The surface this antibody covers on the Phage PhiH1 repressor protein is a mixed one: a helical side with acidic and greasy residues, an acidic loop next to it, and a strand region flanked by arginines. The heavy chain (HC) lies over the helices and the acidic loop, while the light chain (LC) lies over the strands and arginines. Structures and outcomes here are all computed by a prediction model, not measured, and real binding may differ.

Target sequence: MSNSSNGPDEPEMHRQVSWMVAADALILEFLYSTRDRRGRPAIQTPRTIHLNTGYSRQHASGRCKVLVEYGLVEQTGEGEYRLTDFGEQVMADEIPLEELDELEPTDDQDVDEE

Starting antibody, variable domains: VH: QVQLVQSGAEVKKPGSSVKVSCKASGYTFTYFWMHWVRQAPGQGLEWIGYINPKRGTAEYNQKFKDKATITADESTNTAYMELSSLRSEDTAVYYCARLYRALDYWGQGTLVTVSS VL: DIQMTQSPSTLSASVGDRVTITCSASSSSTSLHWYQQKPGKAPKLLIYTVSKLASGVPARFSGSGSGTEFTLTISSLQPDDFATYYCHQSYDGRHTFGQGTKVEVK

Folding the sequences together gives this model.
């Protein structure tokens, strides 16, 4: 049963992290809960994400790329994604949601030393 | 501000063991995995392993699985790495480093010298 | 294990030069990072996730690449940039550093 801070059918995480959308939380939960033989995060595709979250393949693909830019997901090939070690830290509730909210914009060069 | 302060240099004889400490401050110790990396004199960086300090679980580079034991003490915000059965080729600077996307903060390094 | 090869191993350059260092990995992953190390000091994170600058890193540093081939570029070398550079990849829970590239004064 979801905690009281979640909407009826949405995870709590995206409501506490300003750059997240609802799809991100479900994608991360799916990536976290699926494991290979060694207990490491399994590689997934937009198709498997669609089948297991209901979000379109195009939307899943776009959000996976955003999650790569934030360092939570890694791309291992064309259309191939899995959690990074940092992503595992987040999903295991080891990093507080406030730290995620403070993640820097991914494509901006942050290089002005003035 | 995040700081990782390591124990001082060690000189050891072959066959002995050493335990290097890494005390964290300026952040919540259990929120971030702690890695260990070594650098032999004049050589590059070599990954040893990491610990999840909240769960106390460690993962190792296969090369070091029978050499290194990584632990953490949540009550003192300190990670440890013990090296056993020391040999001269274990002479290196040993670093701890925190994982936040990448290895964003590093300790100052601990020189372990193994000589007869 | 992951194999990482940096090229070149040593590079002689002058202030103002454009410097390019490459890293070739045996595995494909966007979990690839770059570090700078000066003698007697711990490594310092420069770039994470292929191309993202770490906080406080000057704009003359940039990273690029995909698949198994990655590049660190210094657009105009400064005196502070003479150092050794390492790439680092995580793949499937394993971590590997390249052998390093020493950038030294010509």
């Amino acid at each position: 049963m979801s905690n009281s801070s979640n909407g009826p059918d949405e995870p709590e995480m995206h409501r506490q992290v300003s750059w997240m959308v609802a799809a991100d939380a479900l994608i991360l939960e799916f990536l976290y809960s699926t494991r290979d033989r060694r207990g490491r995060p399994a590689i997934q595709t937009p198709r498997t994400i669609h089948l297991n979250t209901g979000y379109s393949r195009q939307h899943a693909s776009g959000r996976c790329k955003v999650l790569v830019e934030y360092g939570l997901v890694e791309q291992t090939g064309e259309g191939e994604y899995r959690l990074t070690d940092f992503g595992e830290q987040v999903m295991a509730d080891e990093i507080p949601l406030e730290e995620l909210d403070e993640l820097e914009p991914t494509d901006d060069q942050d290089v002005d030393e003035e | 501000q995040v700081q990782l302060v390591q124990s001082g240099a060690e000189v050891k004889k072959p066959g002995s063991s050493v335990k290097v400490s890494c005390k964290a401050s300026g952040y919540t110790f259990t929120y971030f995995w702690m890695h260990w990396v070594r650098q032999a004199p004049g050589q590059g960086l070599e990954w040893i392993g990491y610990i999840n300090p909240k769960r106390g679980t460690a993962e190792y580079n296969q090369k070091f699985k029978d050499k290194a034991t990584i632990t953490a003490d949540e009550s003192t915000n300190t990670a440890y790495m013990e090296l056993s059965s020391l040999r001269s080729e274990d002479t290196a600077v040993y670093y701890c480093a925190r994982l936040y996307r990448a290895l964003d903060y590093w300790g100052q390094g601990t020189l372990v010298t193994v000589s007869s | 294990d992951i194999q990482m090869t940096q090229s070149p191993s040593t590079l002689s350059a002058s202030v103002g030069d454009r410097v390019t260092i490459t890293c070739s990995a045996s595995s494909s992953s966007t979990s690839l990072h770059w570090y700078q190390q000066k003698p007697g000091k711990a490594p310092k994170l420069l770039i994470y996730t292929v191309s993202k600058l770490a906080s406080g890193v000057p704009a003359r540093f940039s990273g690029s690449g995909s698949g198994t081939e990655f590049t660190l570029t210094i657009s105009s070398l400064q005196p502070d940039d003479f150092a050794t550079y390492y790439c680092h990849q995580s793949y499937d829970g394993r971590h590997t550093f390249g052998q390093g590239t020493k950038v030294e004064v010509k």

Numbering runs sequentially along each chain as shown. In the starting model, HC Trp33 and Leu99 rest on the target's Asp85 and Gln89, and HC Tyr100 and Arg101 on its Phe86 and Leu103. HC Asn52, Lys54 and Arg55 face the acidic loop at Asp93 and Glu94. On the other side, LC Ser28, Ser29, Thr30 and Ser31 line the strand from Glu74 to Thr76, LC Asp92 pairs with Arg38 and Arg82, and LC His95 hydrogen-bonds to Asp85. This antibody is the first current lead.

The first design carries HC L99I + LC S28R, in CDR-H3 and CDR-L1. With this pair, the binder is predicted to bind the target far less tightly, so the lead stays. Leu99 had rested on the target's Asp85 and Gln89, and the Ser28 side chain had hydrogen-bonded to the backbone of Thr76. The model gives no reliable placement for the variant, so the contacts cannot explain the drop or divide it between the two replacements.

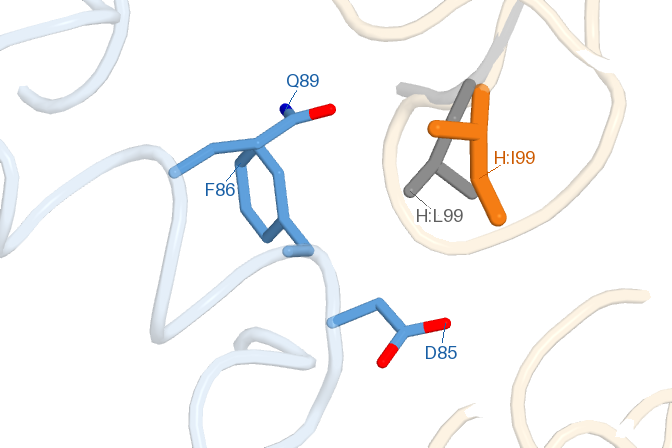
HC L99I, old side chain gray and new one orange, laid onto the earlier pose beside the target's Asp85, Phe86 and Gln89 in blue. Only one of the repeated predictions is pictured each time, with dashes for its possible hydrogen bonds; a bond that most other predictions lack is treated as absent in the text.

The next design is HC Y31Q, in CDR-H1. For this variant, predicted affinity relative to the current lead stays about level, and the lead is kept. Tyr31 touches the target's Glu94 and Pro96, and Gln31 touches the same two. The likely reason is that this contact does not depend on an aromatic ring.

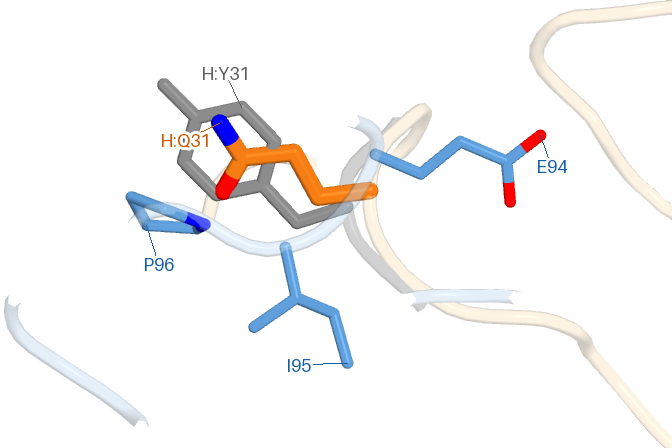
HC Y31Q beside the target's Glu94, Ile95 and Pro96.

HC Y50H + HC L99I follows, joining CDR-H2 and CDR-H3. Predicted affinity class: strongly compromised, and the lead does not change. Tyr50 had hydrogen-bonded to the target's Arg40, and Leu99 had lain against Asp85 and Gln89. Again the variant has no dependable modelled position. L99I has now appeared in two poor pairs, which raises suspicion about it without isolating it.

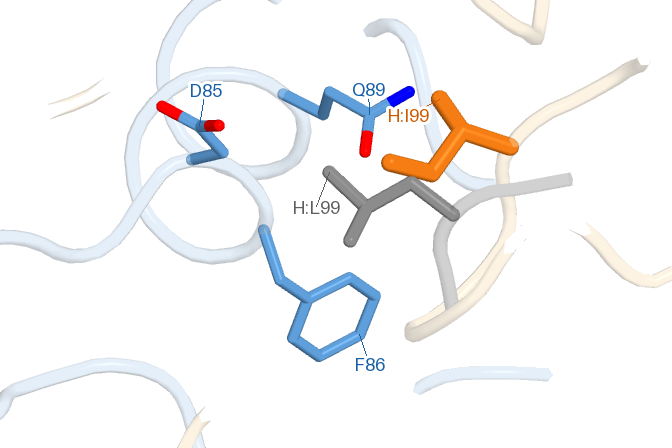
HC L99I beside the target's Asp85, Phe86 and Gln89.

HC F32Y changes one aromatic residue in CDR-H1 to another. With it, the binder is predicted to bind the target more tightly, and Tyr32 is carried forward in the new lead. Phe32 had rested on the target's Ile95, whereas Tyr32 hydrogen-bonds to Glu99. Some neighboring contacts are exchanged: HC Trp33 loses its hydrogen bond to Glu94, while the backbone of HC Tyr31 gains one to Gln89. The gain probably comes from giving acidic Glu99 a polar partner that phenylalanine cannot offer.

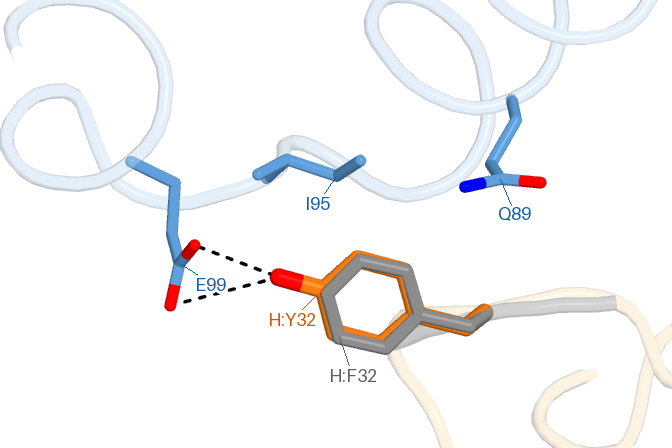
HC F32Y beside the target's Gln89, Ile95 and Glu99.

HC R55H + LC T30Q touches CDR-H2 and CDR-L1 together. For this variant, predicted affinity falls relative to the current lead, which stands. In the lead, Arg55 forms a salt bridge with the target's Asp93, and Thr30 hydrogen-bonds to Gln75 through both side chain and backbone. His55 only grazes Ala92 and Glu94, Gln30 only grazes Gln109, and the whole pose shifts. Losing these polar and charged links on both chains plausibly accounts for the result, though the shares are unknown.

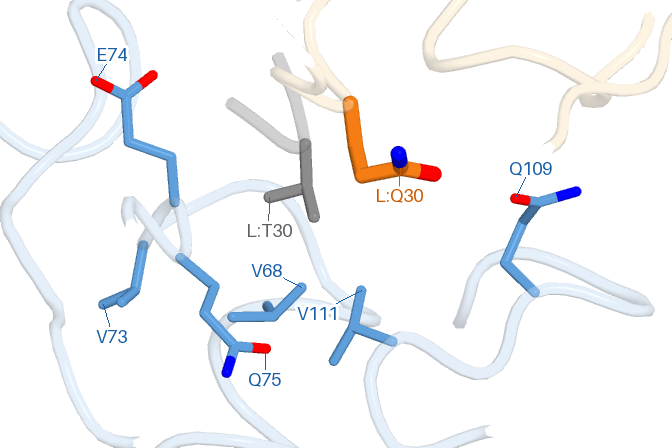
LC T30Q beside the target's Val68, Val73, Glu74, Gln75, Gln109 and Val111.

HC K54Q removes a positive charge from CDR-H2. Predicted affinity class: compromised, so Lys54 remains in the lead. The lysine side chain hydrogen-bonds to the backbone of the target's Asp93 and lies against that residue, while Gln54 touches only Glu94. Across the interface, the backbone of LC Asp92 also loses a hydrogen bond to Arg38. A neutral side chain is probably a poorer match for this acidic loop.

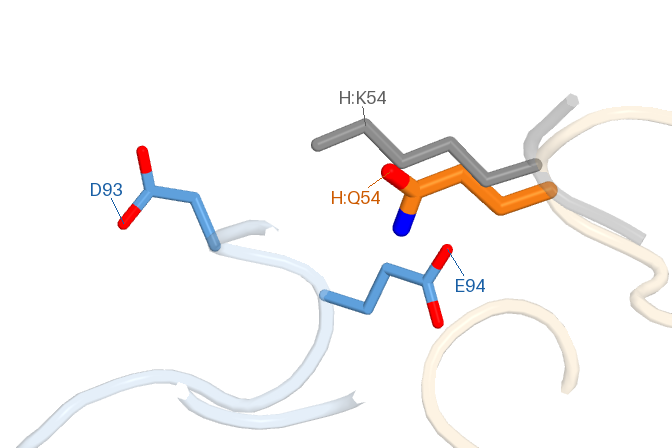
HC K54Q beside the target's Asp93 and Glu94.

HC N52F + LC S31I places two larger hydrophobic side chains in CDR-H2 and CDR-L1. With both, the binder is predicted to bind the target far less tightly, and neither is kept. Asn52 had hydrogen-bonded to the target's Asp93 and Ser31 to Glu74. The variant cannot be placed with confidence, but neither new side chain can form a hydrogen bond with those acids, which may be part of the problem.

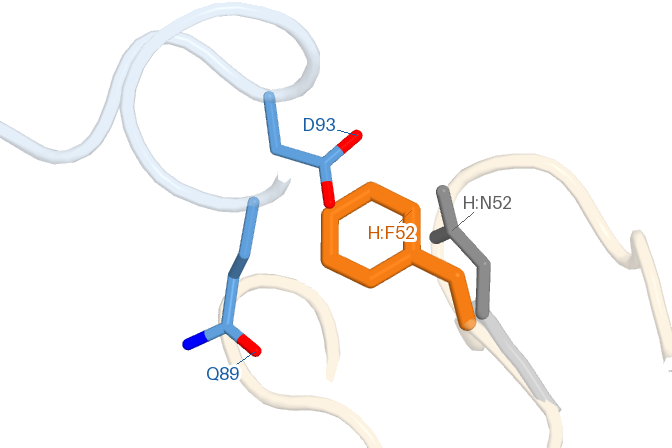
HC N52F, laid onto the earlier pose, beside the target's Gln89 and Asp93.

HC Y100F + LC D92S alters the third loop of each chain. For this variant, predicted affinity falls relative to the current lead, which is retained. Phe100 keeps Tyr100's contacts with the target's Phe86 and Leu103. Asp92 had made salt bridges with Arg38 and Arg82, despite sitting near the like-charged Asp36; Ser92 instead makes a backbone hydrogen bond to Arg40. The missing negative charge opposite the arginines is the likelier cause, although the pair does not prove it.

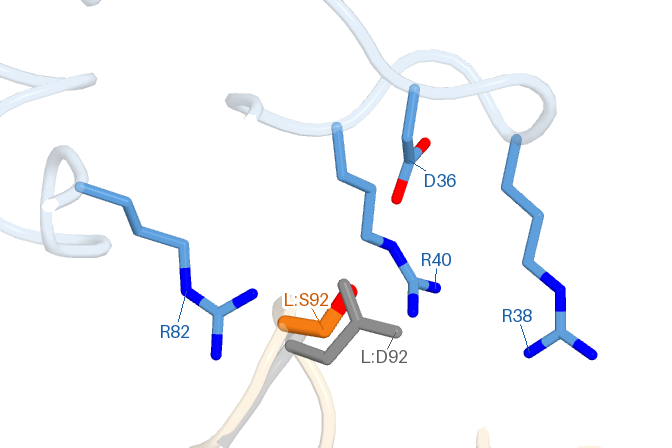
LC D92S beside the target's Asp36, Arg38, Arg40 and Arg82.

HC Y100A + LC H95Y returns to the same two loops. Predicted affinity class: improved, and both replacements enter the lead. Ala100 keeps only a slight contact with the target's Phe86, while Tyr95 preserves the hydrogen bond to Asp85 that His95 had made. HC Tyr32 now also lies against Glu99, but several other contacts vanish, among them that of HC Leu99 with Asp85. On balance the contacts do not explain the gain, which belongs to the pair.

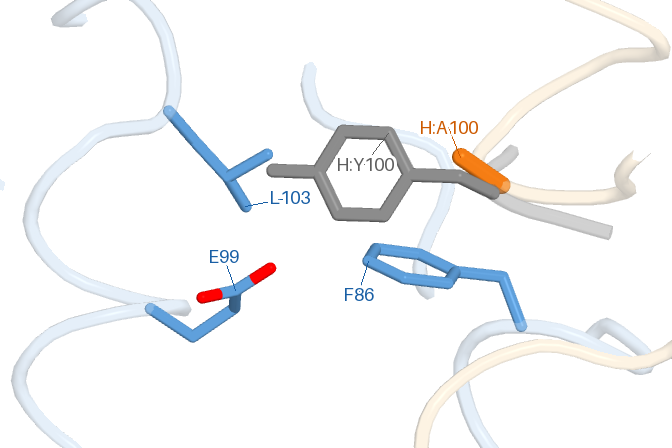
HC Y100A beside the target's Phe86, Glu99 and Leu103.

LC S31Y puts a large aromatic side chain in CDR-L1. With it, the binder is predicted to bind the target far less tightly, and Ser31 stays in the lead. The serine hydrogen-bonds to the target's Glu74, whereas Tyr31 sits against Gly71 and the pose shifts. LC Ser28 and Ser29 lose their hydrogen bonds to Thr76 and Glu74, even as HC Trp33 and Asn52 gain some to Glu94. The tyrosine is probably too bulky for the place the serine occupies.

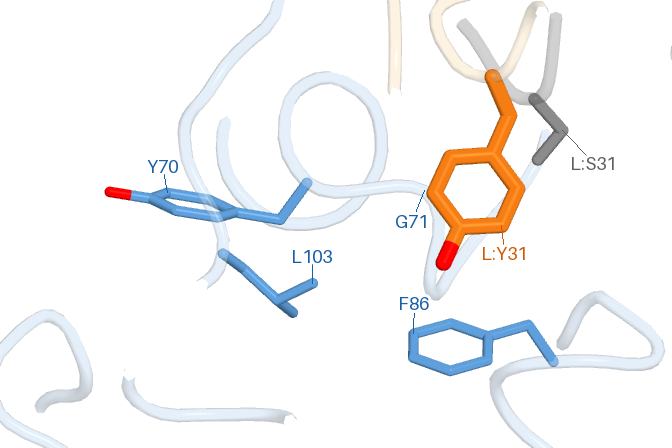
LC S31Y, with the old binder laid onto the new pose, beside the target's Tyr70, Gly71, Phe86 and Leu103.

HC Y31M + LC Y95R pairs a CDR-H1 replacement with one in CDR-L3. For this variant, predicted affinity falls relative to the current lead, so both tyrosines remain. Met31 touches the target's Pro96 and Glu99, and Arg95 turns the hydrogen bond with Asp85 into a salt bridge. HC Trp33 and Asn52 also gain hydrogen bonds to Glu94, while HC Tyr32 loses its contact with Glu99. These changes look favorable on the whole, so the contacts leave the decline unexplained.

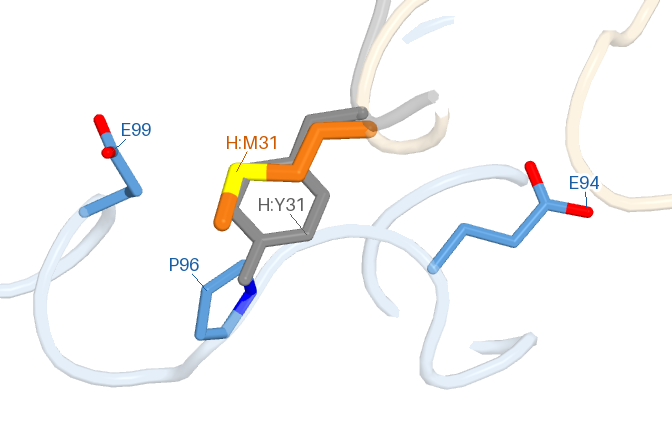
HC Y31M beside the target's Glu94, Pro96 and Glu99.

HC Y31T tests a small polar residue at the same CDR-H1 position. Predicted affinity class: essentially unaltered, and the lead keeps Tyr31. The tyrosine lies against the target's Pro96, while Thr31 lies against neighboring Ile95; HC Tyr32 again loses its contact with Glu99. As with glutamine, the level result suggests that little depends on the aromatic ring here.

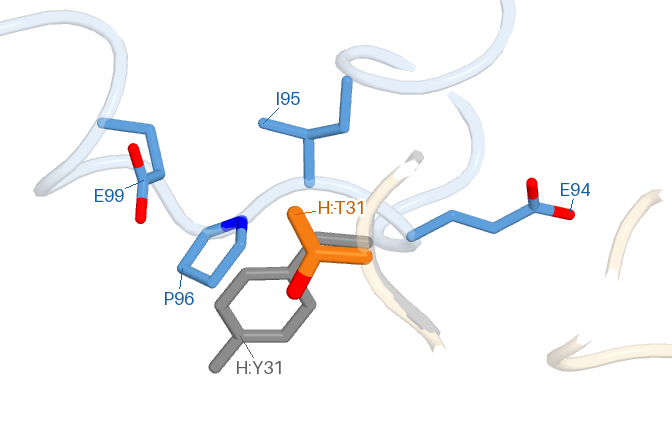
HC Y31T beside the target's Glu94, Ile95, Pro96 and Glu99.

LC S31N + LC R94I combines a CDR-L1 replacement with one in CDR-L3. With the pair, the binder is predicted to bind the target more tightly, and both are carried forward. Asn31 gives up Ser31's hydrogen bond to the target's Glu74 and only skims Glu74 and Thr84. Neither Arg94 nor Ile94 holds a steady contact, while HC Asn52 gains a hydrogen bond to Glu94. Removing a positive charge from the neighborhood of the target's arginines may help, but the pair does not isolate that effect.

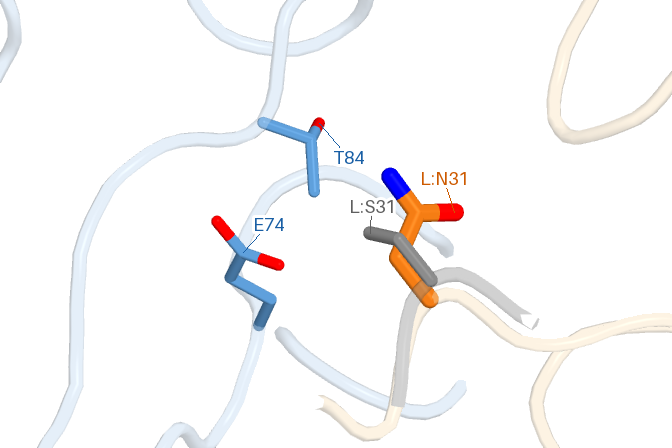
LC S31N beside the target's Glu74 and Thr84.

LC T30I exchanges a polar CDR-L1 side chain for a greasy one of similar size. For this variant, predicted affinity falls sharply relative to the current lead, and Thr30 stays. Threonine touches the target's Val68 and Gln75 and hydrogen-bonds to Gln75 through side chain and backbone. Ile30 moves to Glu69 and Thr106, the pose shifts, and HC Lys54 and Arg55 lose their polar links to Asp93 and Glu94. Isoleucine has no hydroxyl with which to replace the side-chain hydrogen bond, a likely source of the trouble.

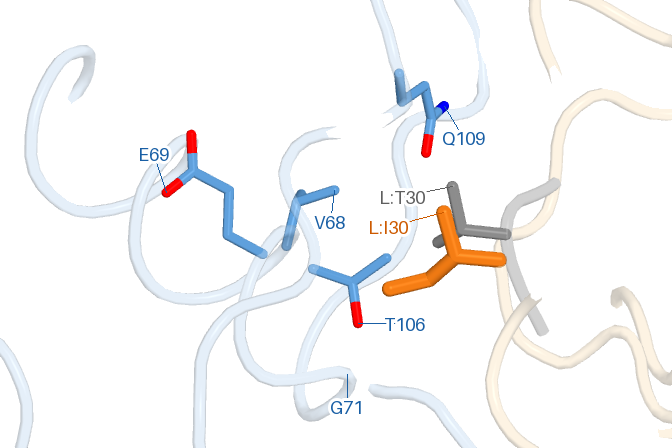
LC T30I, with the old binder laid onto the new pose, beside the target's Val68, Glu69, Gly71, Thr106 and Gln109.

LC T30N + LC Y91D alters CDR-L1 and CDR-L3. Predicted affinity class: severely compromised, leaving the lead as it is. Asn30 still touches the target's Val68 but loses the hydrogen bonds to Gln75. Asp91 gains a salt bridge with Arg82, where Tyr91 had lain, yet also comes close to Glu74. That like-charge approach may contribute, as may the lost hydrogen bonds; the pair cannot separate them.

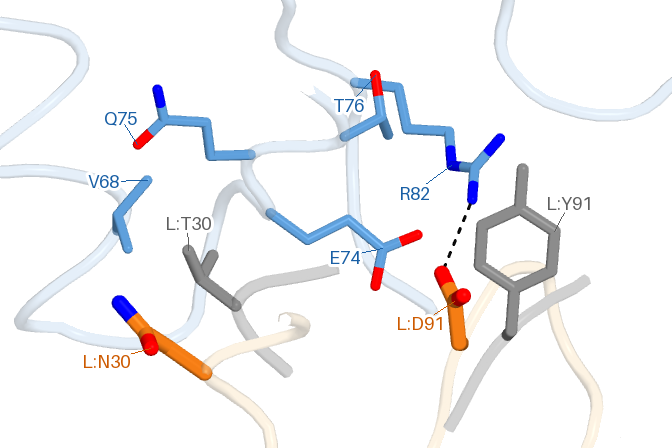
LC T30N + LC Y91D beside the target's Val68, Glu74, Gln75, Thr76 and Arg82.

The overall best design is therefore the lead carrying HC F32Y + HC Y100A + LC S31N + LC R94I + LC H95Y, predicted to bind far more tightly than the starting antibody.

Final antibody, variable domains: VH: QVQLVQSGAEVKKPGSSVKVSCKASGYTFTYYWMHWVRQAPGQGLEWIGYINPKRGTAEYNQKFKDKATITADESTNTAYMELSSLRSEDTAVYYCARLARALDYWGQGTLVTVSS VL: DIQMTQSPSTLSASVGDRVTITCSASSSSTNLHWYQQKPGKAPKLLIYTVSKLASGVPARFSGSGSGTEFTLTISSLQPDDFATYYCHQSYDGIYTFGQGTKVEVK

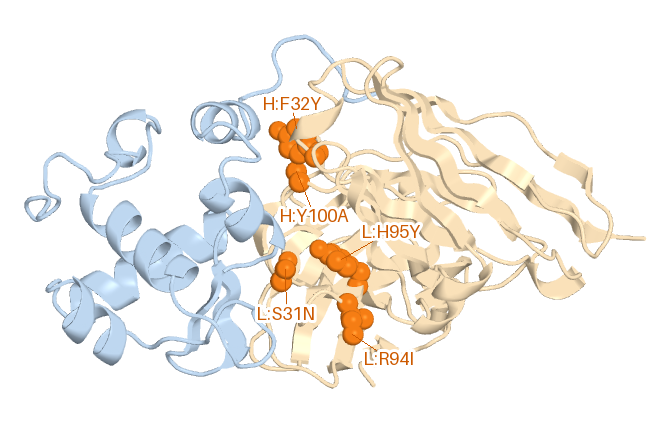
The whole final complex, target pale blue and binder pale orange, with the side chains that differ from the start as orange spheres.

For this target, the predictions favor a binder that answers each charged patch with its complement. Against the acidic loop at Asp93 and Glu94, they favor a positive side chain at HC 54, where glutamine alone costs affinity. Arginine at HC 55 and asparagine at HC 52 suit the same loop by their contacts, though their replacements were tried only in pairs. At HC 32, tyrosine is favored over phenylalanine, with Glu99 as its partner. HC 31 is more forgiving: glutamine and threonine both hold level.

On the light chain, threonine at LC 30 is the clearest requirement, since isoleucine alone is sharply worse and both pairs that change it also decline. LC 31 favors a small polar side chain: tyrosine alone does badly, while asparagine is accepted within an improved pair. An acid at LC 92 suits Arg38 and Arg82, and tyrosine at LC 95 can reach Asp85, but neither preference is isolated.

Some positions remain open. Leucine at HC 99 is the cautious choice, alanine at HC 100 is supported only alongside LC Tyr95, and HC Arg101, which meets Phe86, Leu103 and Glu104 in the final model, was never varied. What the predictions advise against is bulk at LC 31, a greasy side chain at LC 30, and the loss of positive charge at HC 54.